# Changes to a nanobody directed at a Rap1a immunity protein domain

The target was a Rap1a immunity protein domain-containing protein from an unclassified *Pseudomonas*.

Target sequence: MKAWTIGTGLLIFAVSGNALAMDGNGLLKACQGAVRFSDTRVMDDEFSSGYCFGVLQTVGEMMVVINPILKPEKQVCAPKGMTNEQAARITVKYLKENPSKLHQDGSSLVVFALLDSYPCMPNH

Starting nanobody, numbered sequentially: QVQLVESGGGLVQAGGSLRLSCAASGSSDRFFLMGWYRQAPGKQREVVATSVINGFTIYADSVKGRFTISRDNDKNTVDLQMNNLKPEDTADYYCRAYRREKEWNYIGYWGQGTQVTVSS

In silico complex, binder last:
């Protein structure tokens, strides 16, 4: 009675807590699935595509929240009407070009990818 | 047709408190962001505090520890409790709300504003 309740509960909570974040490797795999669907019209990884778009939309909303308090050179000016497919393509490109960063938090890497493509203050 | 209606502005002495309230009407949609901006005479409009639907909040450095934002997602309301007010807090205060229309299309709304004057 004691062992099944305590051990099962503790193990489940620890595993669940550790599975909430994904790094750049996981994000790359998920967003490659989303891009592959867009290119081939074959849905072969619905979960990865949904995860990719969910992360991208969450980051997009957070950028609306935080842009006004960022230094101008860190602000992201994504084009009006950008699609989830376009954002996924930008993210995949950035991750493939930056393998040294793939261990970093996936959401942060999306911000970096968007900043690389859509800075409000492009370098001159 | 979304309308943001602010209330609670007025004249208060330095060190005093005010509570601003904003209600959104004309839409059943949930706003992923509701917040407060302000504009002092001759200055650009600036963010004061924002509340994201998931509970995340941001405050401008100048108001941190003095102002508290709260929202009721069911009523589409956002409040700003302003304590220890200073003359430099004098401004028009504007309610801001954002909803997502589709993908990366975000629709933002402004209230008409409510004046806060902090006298020394």
């Amino acid at each position: 009675m004691k062992a099944w309740t305590i051990g099962t509960g503790l193990l489940i909570f620890a595993v669940s807590g550790n599975a909430l974040a994904m790094d750049g490797n996981g994000l790359l795999k998920a967003c490659q699935g989303a891009v592959r669907f867009s290119d081939t019209r074959v849905m072969d990884d619905e979960f990865s595509s949904g995860y990719c778009f969910g992360v991208l939309q969450t980051v997009g909303e957070m950028m609306v929240v935080i842009n006004p308090i960022l230094k101008p050179e860190k602000q992201v000016c994504a084009p009006k009407g950008m699609t989830n497919e376009q954002a996924a393509r930008i993210t995949v490109k950035y991750l493939k070009e930056n393998p040294s960063k793939l261990h970093q938090d996936g959401s942060s890497l999306v911000v970096f990818a968007l900043l690389d493509s859509y800075p409000c203050m492009p370098n001159h | 047709q979304v309308q943001l209606v602010e209330s609670g502005g007025g004249l208060v002495q330095a060190g005093g408190s005010l509570r601003l309230s904003c209600a959104a009407s004309g839409s059943s949609d949930r706003f992923f962001l509701m917040g407060w901006y302000r504009q002092a005479p001759g200055k650009q409009r600036e963010v004061v505090a924002t509340s994201v639907i998931n509970g995340f909040t941001i405050y401008a450095d100048s108001v941190k520890g003095r102002f508290t934002i709260s929202r009721d997602n069911d009523k589409n309301t956002v409040d700003l409790q302003m304590n220890n007010l200073k003359p430099e807090d004098t401004a028009d205060y504007y309610c801001r709300a954002y909803r997502r229309e589709k993908e990366w299309n975000y629709i933002g709304y402004w209230g008409q504003g409510t004046q806060v004057t902090v006298s020394s």

Nothing was measured in the laboratory: all structures and outcomes were computed predictions.

## K102Y and Y106W

In the binder's CDR3 loop, K102 had no steady contact, while Y106 lay against target G60, E61 and V64. The predicted call was enhanced binding, and this design became the template. Y102 only grazed target G81, and W106 kept E61 and V64. Nearby, binder W104 gained contact with target T83, so the benefit may have been indirect.

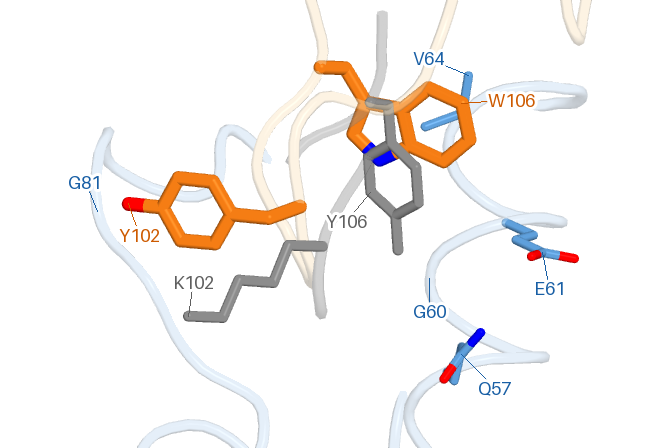
Y106W and K102Y (old side chains gray, new orange) with target G60, E61, V64 and G81 (blue). The close-ups each come from a single predicted structure, whose polar contacts are dashed; the discussion ignores those that don't recur across predictions.

## R100K, N105D and I107V

In CDR3, R100 touched target Q57 and formed a salt bridge with E61, N105 hydrogen-bonded to the target backbone at G81 and M82, and I107 had no steady partner. In silico, the design looked like a downgrade and was dropped. K100 kept the bridge but lost Q57, while D105 met target K80 but lost the M82 bond. Either loss could have contributed.

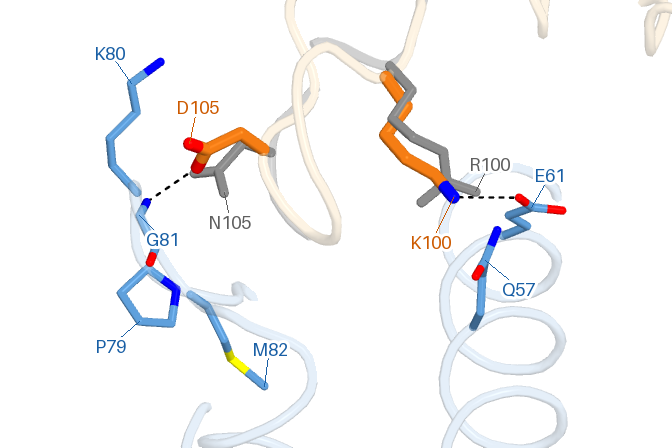
N105D and R100K with target Q57, E61, K80, G81 and M82.

## F32L, L33I and Y102E

In CDR1, F32 rested on target E61 and V65, and L33 on V64 and V65; binder Y102 brushed target G81. The changes were a large predicted loss for binding. No reliable pose emerged, so disturbed packing on the target's helical valines remained a conjecture.

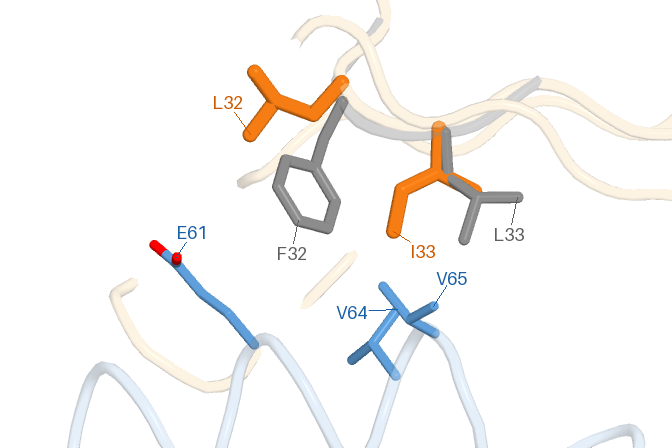
L33I and F32L laid onto the earlier pose, with target E61, V64 and V65.

## Y98M, Y102I and E103Y

In CDR3, Y98 touched target V64, Y102 skimmed G81, and E103 contacted T83 and N84, hydrogen-bonding to the latter's backbone. The prediction was sharply reduced binding. M98 retained V64, I102 made no steady contact, and Y103 only leaned on N84. Tyrosine probably could not replace the carboxylate as a hydrogen-bond acceptor there.

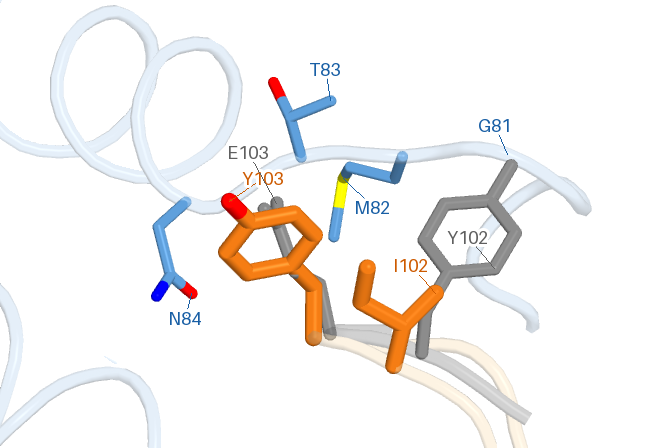
E103Y and Y102I with target G81, M82, T83 and N84.

## D29Y and N105D

D29 in CDR1 had no steady partner, whereas binder N105 bonded to the backbone of target G81 and M82. Checked computationally, the pair made little difference, and the template stood. Y29 remained unengaged; D105 kept the G81 bond and touched target K80, perhaps offsetting the lost M82 bond.

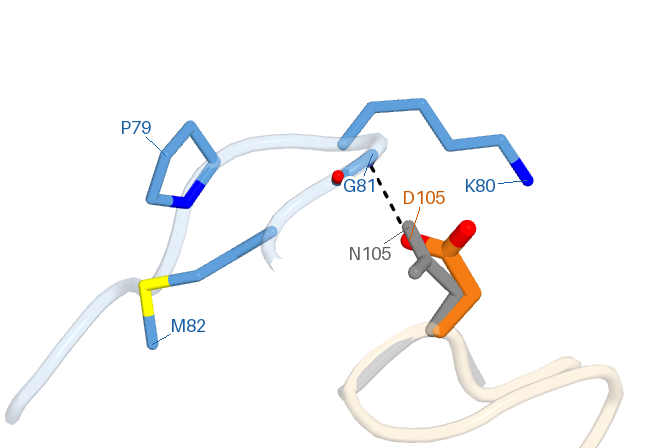
N105D with target P79, K80, G81 and M82.

## L33I and E103N

Binder L33 lay on target V64 and V65, and E103 engaged target T83 and N84. The pair was a heavy loss for modelled binding, leaving no dependable pose. Isoleucine's branching near the backbone may have fitted the valines poorly, or neutral asparagine may have held N84 less well.

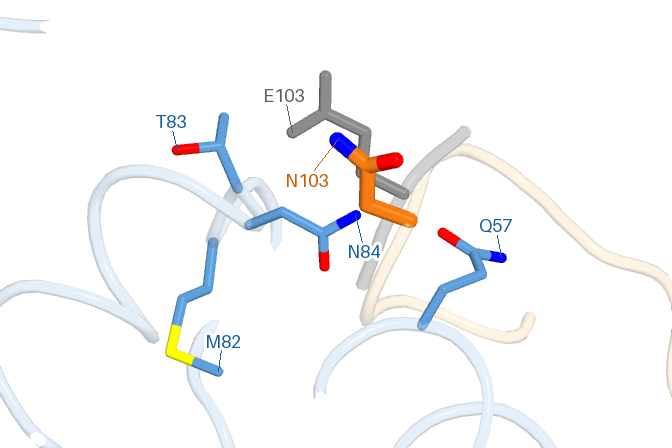
E103N with target Q57, M82, T83 and N84.

## Y98K and I107V

Binder Y98 sat against target V64, while I107 had no lasting contact. Binding was predicted to be enhanced, and both changes entered the template. K98 scarcely reached V64 and V107 found no partner, so the contacts did not explain the gain.

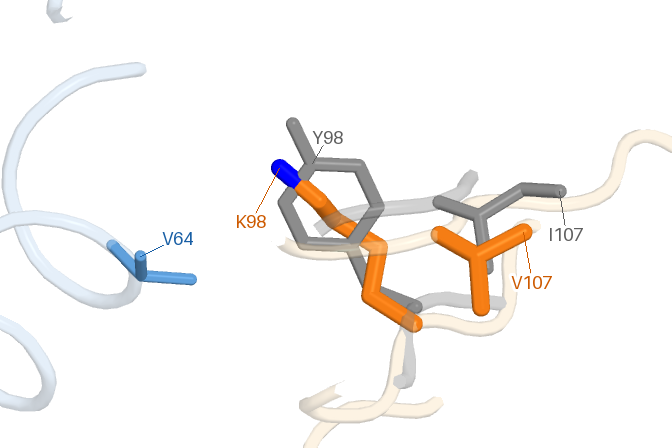
Y98K and I107V with target V64.

## F32N, Y102G and E103G

Binder F32 touched target E61 and V65, Y102 now had no steady contact, and E103 held target T83 and N84. In silico, this looked like a severe downgrade, with no trustworthy pose. Adjacent glycines may have loosened CDR3, besides removing the glutamate's hydrogen bond.

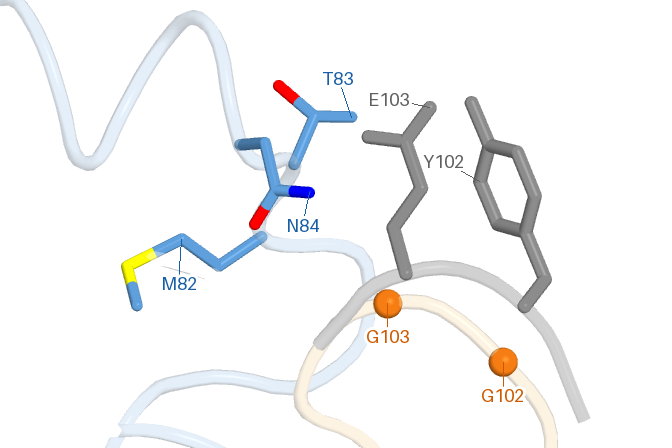
E103G and Y102G with target M82, T83 and N84.

## N54G and N105D

N54 in CDR2 lacked a steady contact, while binder N105 bonded to target G81 and M82. The pair was a large loss for predicted binding, and the nanobody could not be placed reliably. Earlier tolerance of N105D suggested that N54G, or the combination on this template, was responsible, although the contacts offered no reason.

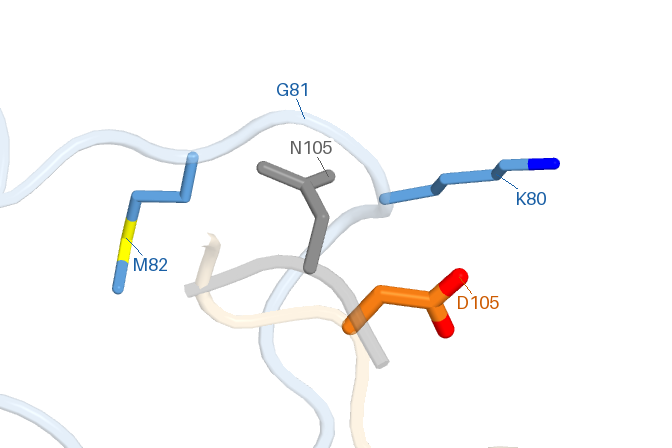
N105D with target K80, G81 and M82.

## L33I, I58V and W106V

Binder L33 contacted target V64 and V65, I58 in CDR2 contacted V65 and I69, and W106 contacted E61 and V64. The computed call was greatly reduced binding, without a credible pose. Reshaping one hydrophobic side chain and shrinking two others plausibly left too little packing along the target helix.

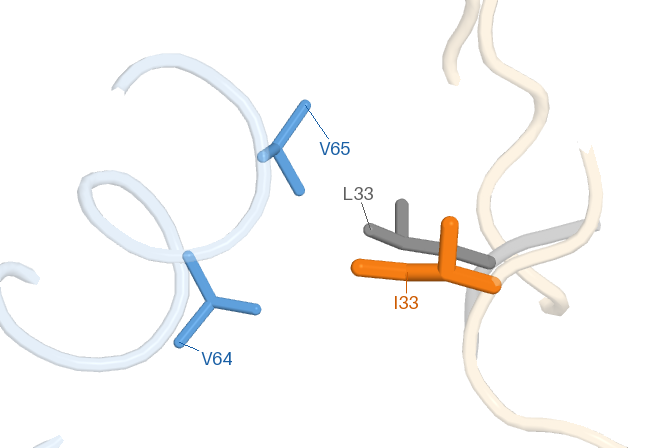
L33I with target V64 and V65.

## F32S, N54G and N105D

Binder F32 lay against target E61 and V65, N54 was unengaged, and N105 bonded to target G81 and M82. Checked in silico, the design looked like an upgrade, and it became the template.

The nanobody adopted a different pose. Neither S32 nor G54 made steady contact, but D105 formed a salt bridge with target K80. Binder W106 lay among target V59, M63, V76 and L114, and framework Y37 met target P68 and I69. Since N54G and N105D alone had fared badly on the same template, F32S made the difference in this background. Replacing the ring with a small polar group may have permitted the new arrangement.

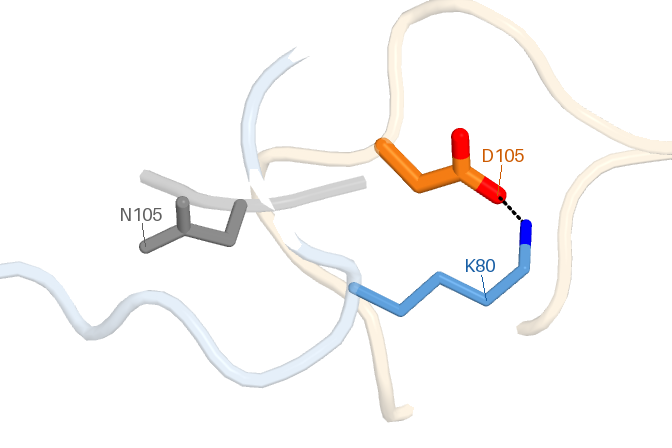
N105D with target K80, the old binder laid onto the new pose.

## R30Q, R96Y and Y102F

R30 in CDR1 had no steady partner. In CDR3, R96 hydrogen-bonded to the backbone of target V64 and touched P68, while Y102 now rested on target K80. The changes were a major predicted loss for binding, with no settled pose. R96Y was the likeliest cause, since tyrosine cannot reproduce arginine's flexible reach toward a backbone carbonyl.

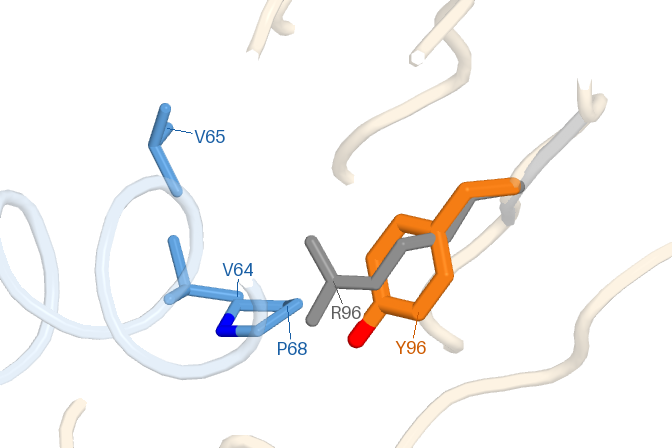
R96Y laid onto the earlier pose, with target V64, V65 and P68.

## E101L, E103S and D105E

In CDR3, E101 was unengaged, E103 now only grazed target N84, and D105 paired with target K80. The prediction was much weaker binding, and the pose was uncertain. E105 kept the charge, but its extra length may have misplaced the salt bridge; removing two other acidic groups could also have mattered.

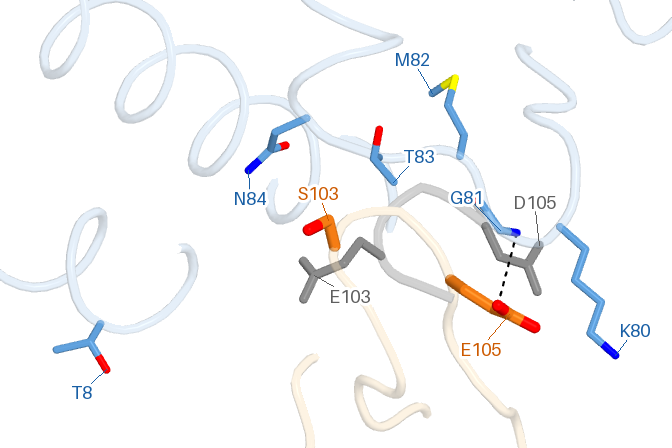
D105E and E103S with target K80, M82, T83 and N84.

## Y102Q and W104H

Binder Y102 leaned on target K80, while W104 nestled among target L56, M82, T83, A87 and L114 and hydrogen-bonded to N84. Computationally, this appeared a steep downgrade, yielding no reliable complex. The smaller, more polar histidine probably could not fill that largely hydrophobic pocket.

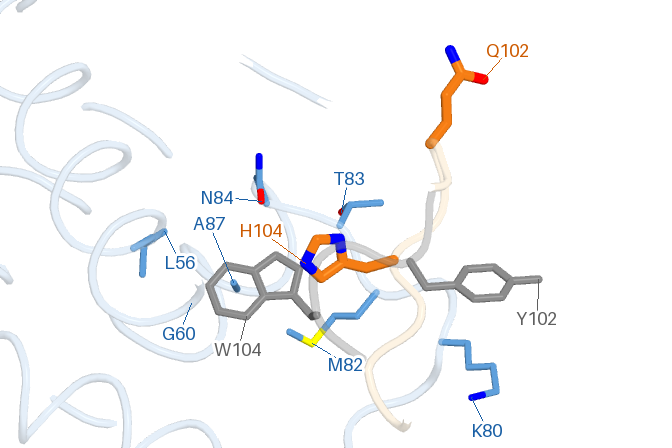
W104H and Y102Q laid onto the earlier pose, with target L56, K80, M82, N84 and A87.

## D29F, G54S and E103D

Binder D29 and G54 had no steady contacts, and E103 just reached target N84. The changes were a loss for predicted binding. F29 and S54 stayed unengaged, while D103 touched target T83 and hydrogen-bonded to N84. However, the pose shifted, and binder Y37 lost target V65, P68 and I69. This may have outweighed both the new bonds and the packing gained by binder L33, V47 and V52.

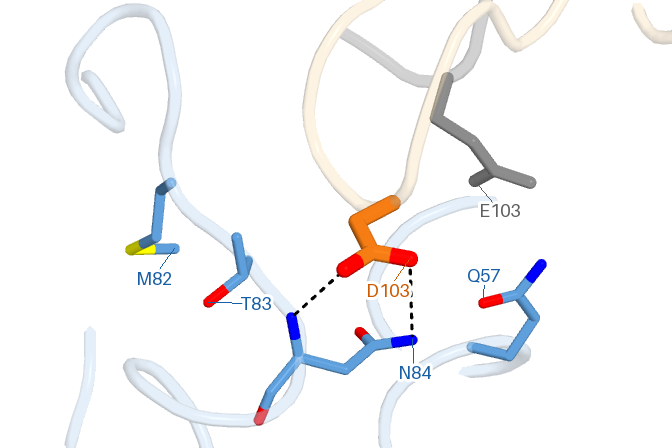
E103D with target Q57, M82, T83 and N84, the old binder laid onto the new pose.

## G54P, Y102G and D105S

Binder G54 had no steady partner, whereas Y102 and D105 both engaged target K80. The modelled call was strongly reduced binding, with no convincing placement. Removing both the ring and the charge beside K80 was a plausible cause, though proline might also have strained CDR2.

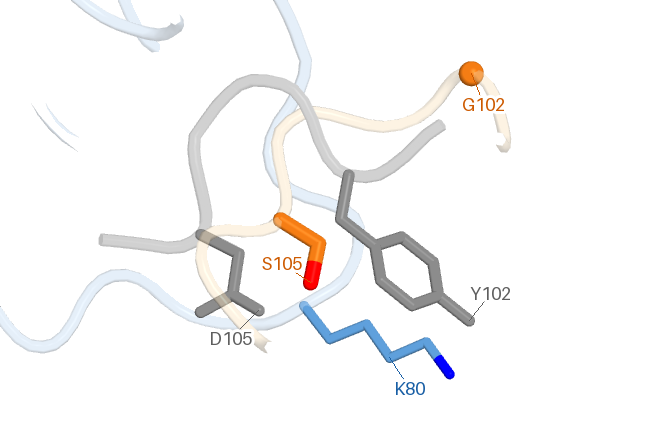
D105S and Y102G with target K80.

## R96V, R100F and W104I

Binder R96 held target V64 and P68, R100 no longer had a steady contact, and W104 occupied the pocket around target M82. In silico, the design looked like a drastic downgrade, and no pose was dependable. Valine's side chain cannot hydrogen-bond and isoleucine lacks tryptophan's broad ring, so both anchors were probably weakened.

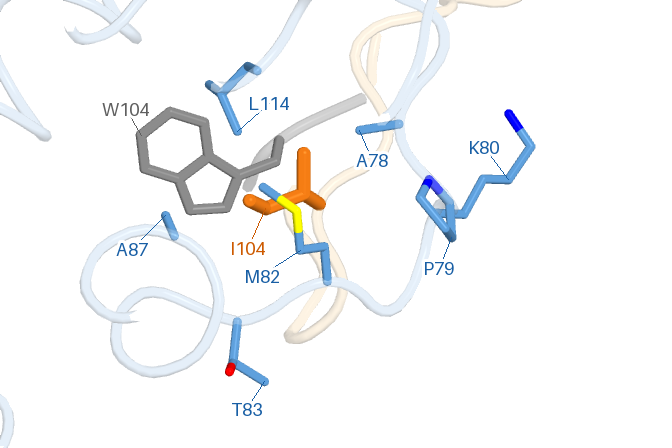
W104I laid onto the earlier pose, with target M82, T83, A87 and L114.

## The final design: F32S, N54G, Y98K, K102Y, N105D, Y106W and I107V

The best design was the template established by F32S, N54G and N105D. It was predicted to bind far better than the starting nanobody, with a confidently modelled interface.

Final sequence: QVQLVESGGGLVQAGGSLRLSCAASGSSDRFSLMGWYRQAPGKQREVVATSVIGGFTIYADSVKGRFTISRDNDKNTVDLQMNNLKPEDTADYYCRAKRREYEWDWVGYWGQGTQVTVSS

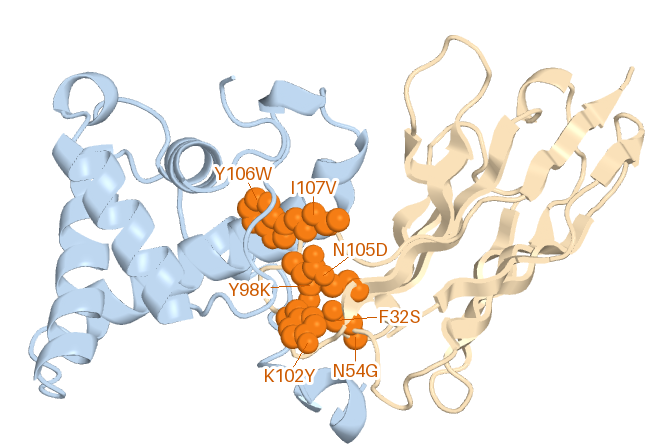
The final complex, with the target pale blue, the binder pale orange and side chains differing from the start as orange spheres.

The predictions favored an interface carried by CDR3, with two large aromatic anchors: W104 in the pocket of target L56, M82, A87 and L114, and W106 against the target helix from V59 to N67. They also favored a short acid at binder position 105 and tyrosine at 102 beside target K80, and arginine at 96 to reach the backbone of target V64. Binder L33 and framework Y37, V47 and W110 covered the hydrophobic face formed by target V64, V65, P68 and I69. Serine was preferred to phenylalanine at binder position 32, at least alongside G54 and D105.

The predictions disfavored designs that shrank either CDR3 tryptophan, replaced binder R96, E103 or D105, or introduced L33I. Because these changes always came with others, their individual costs remained inferences.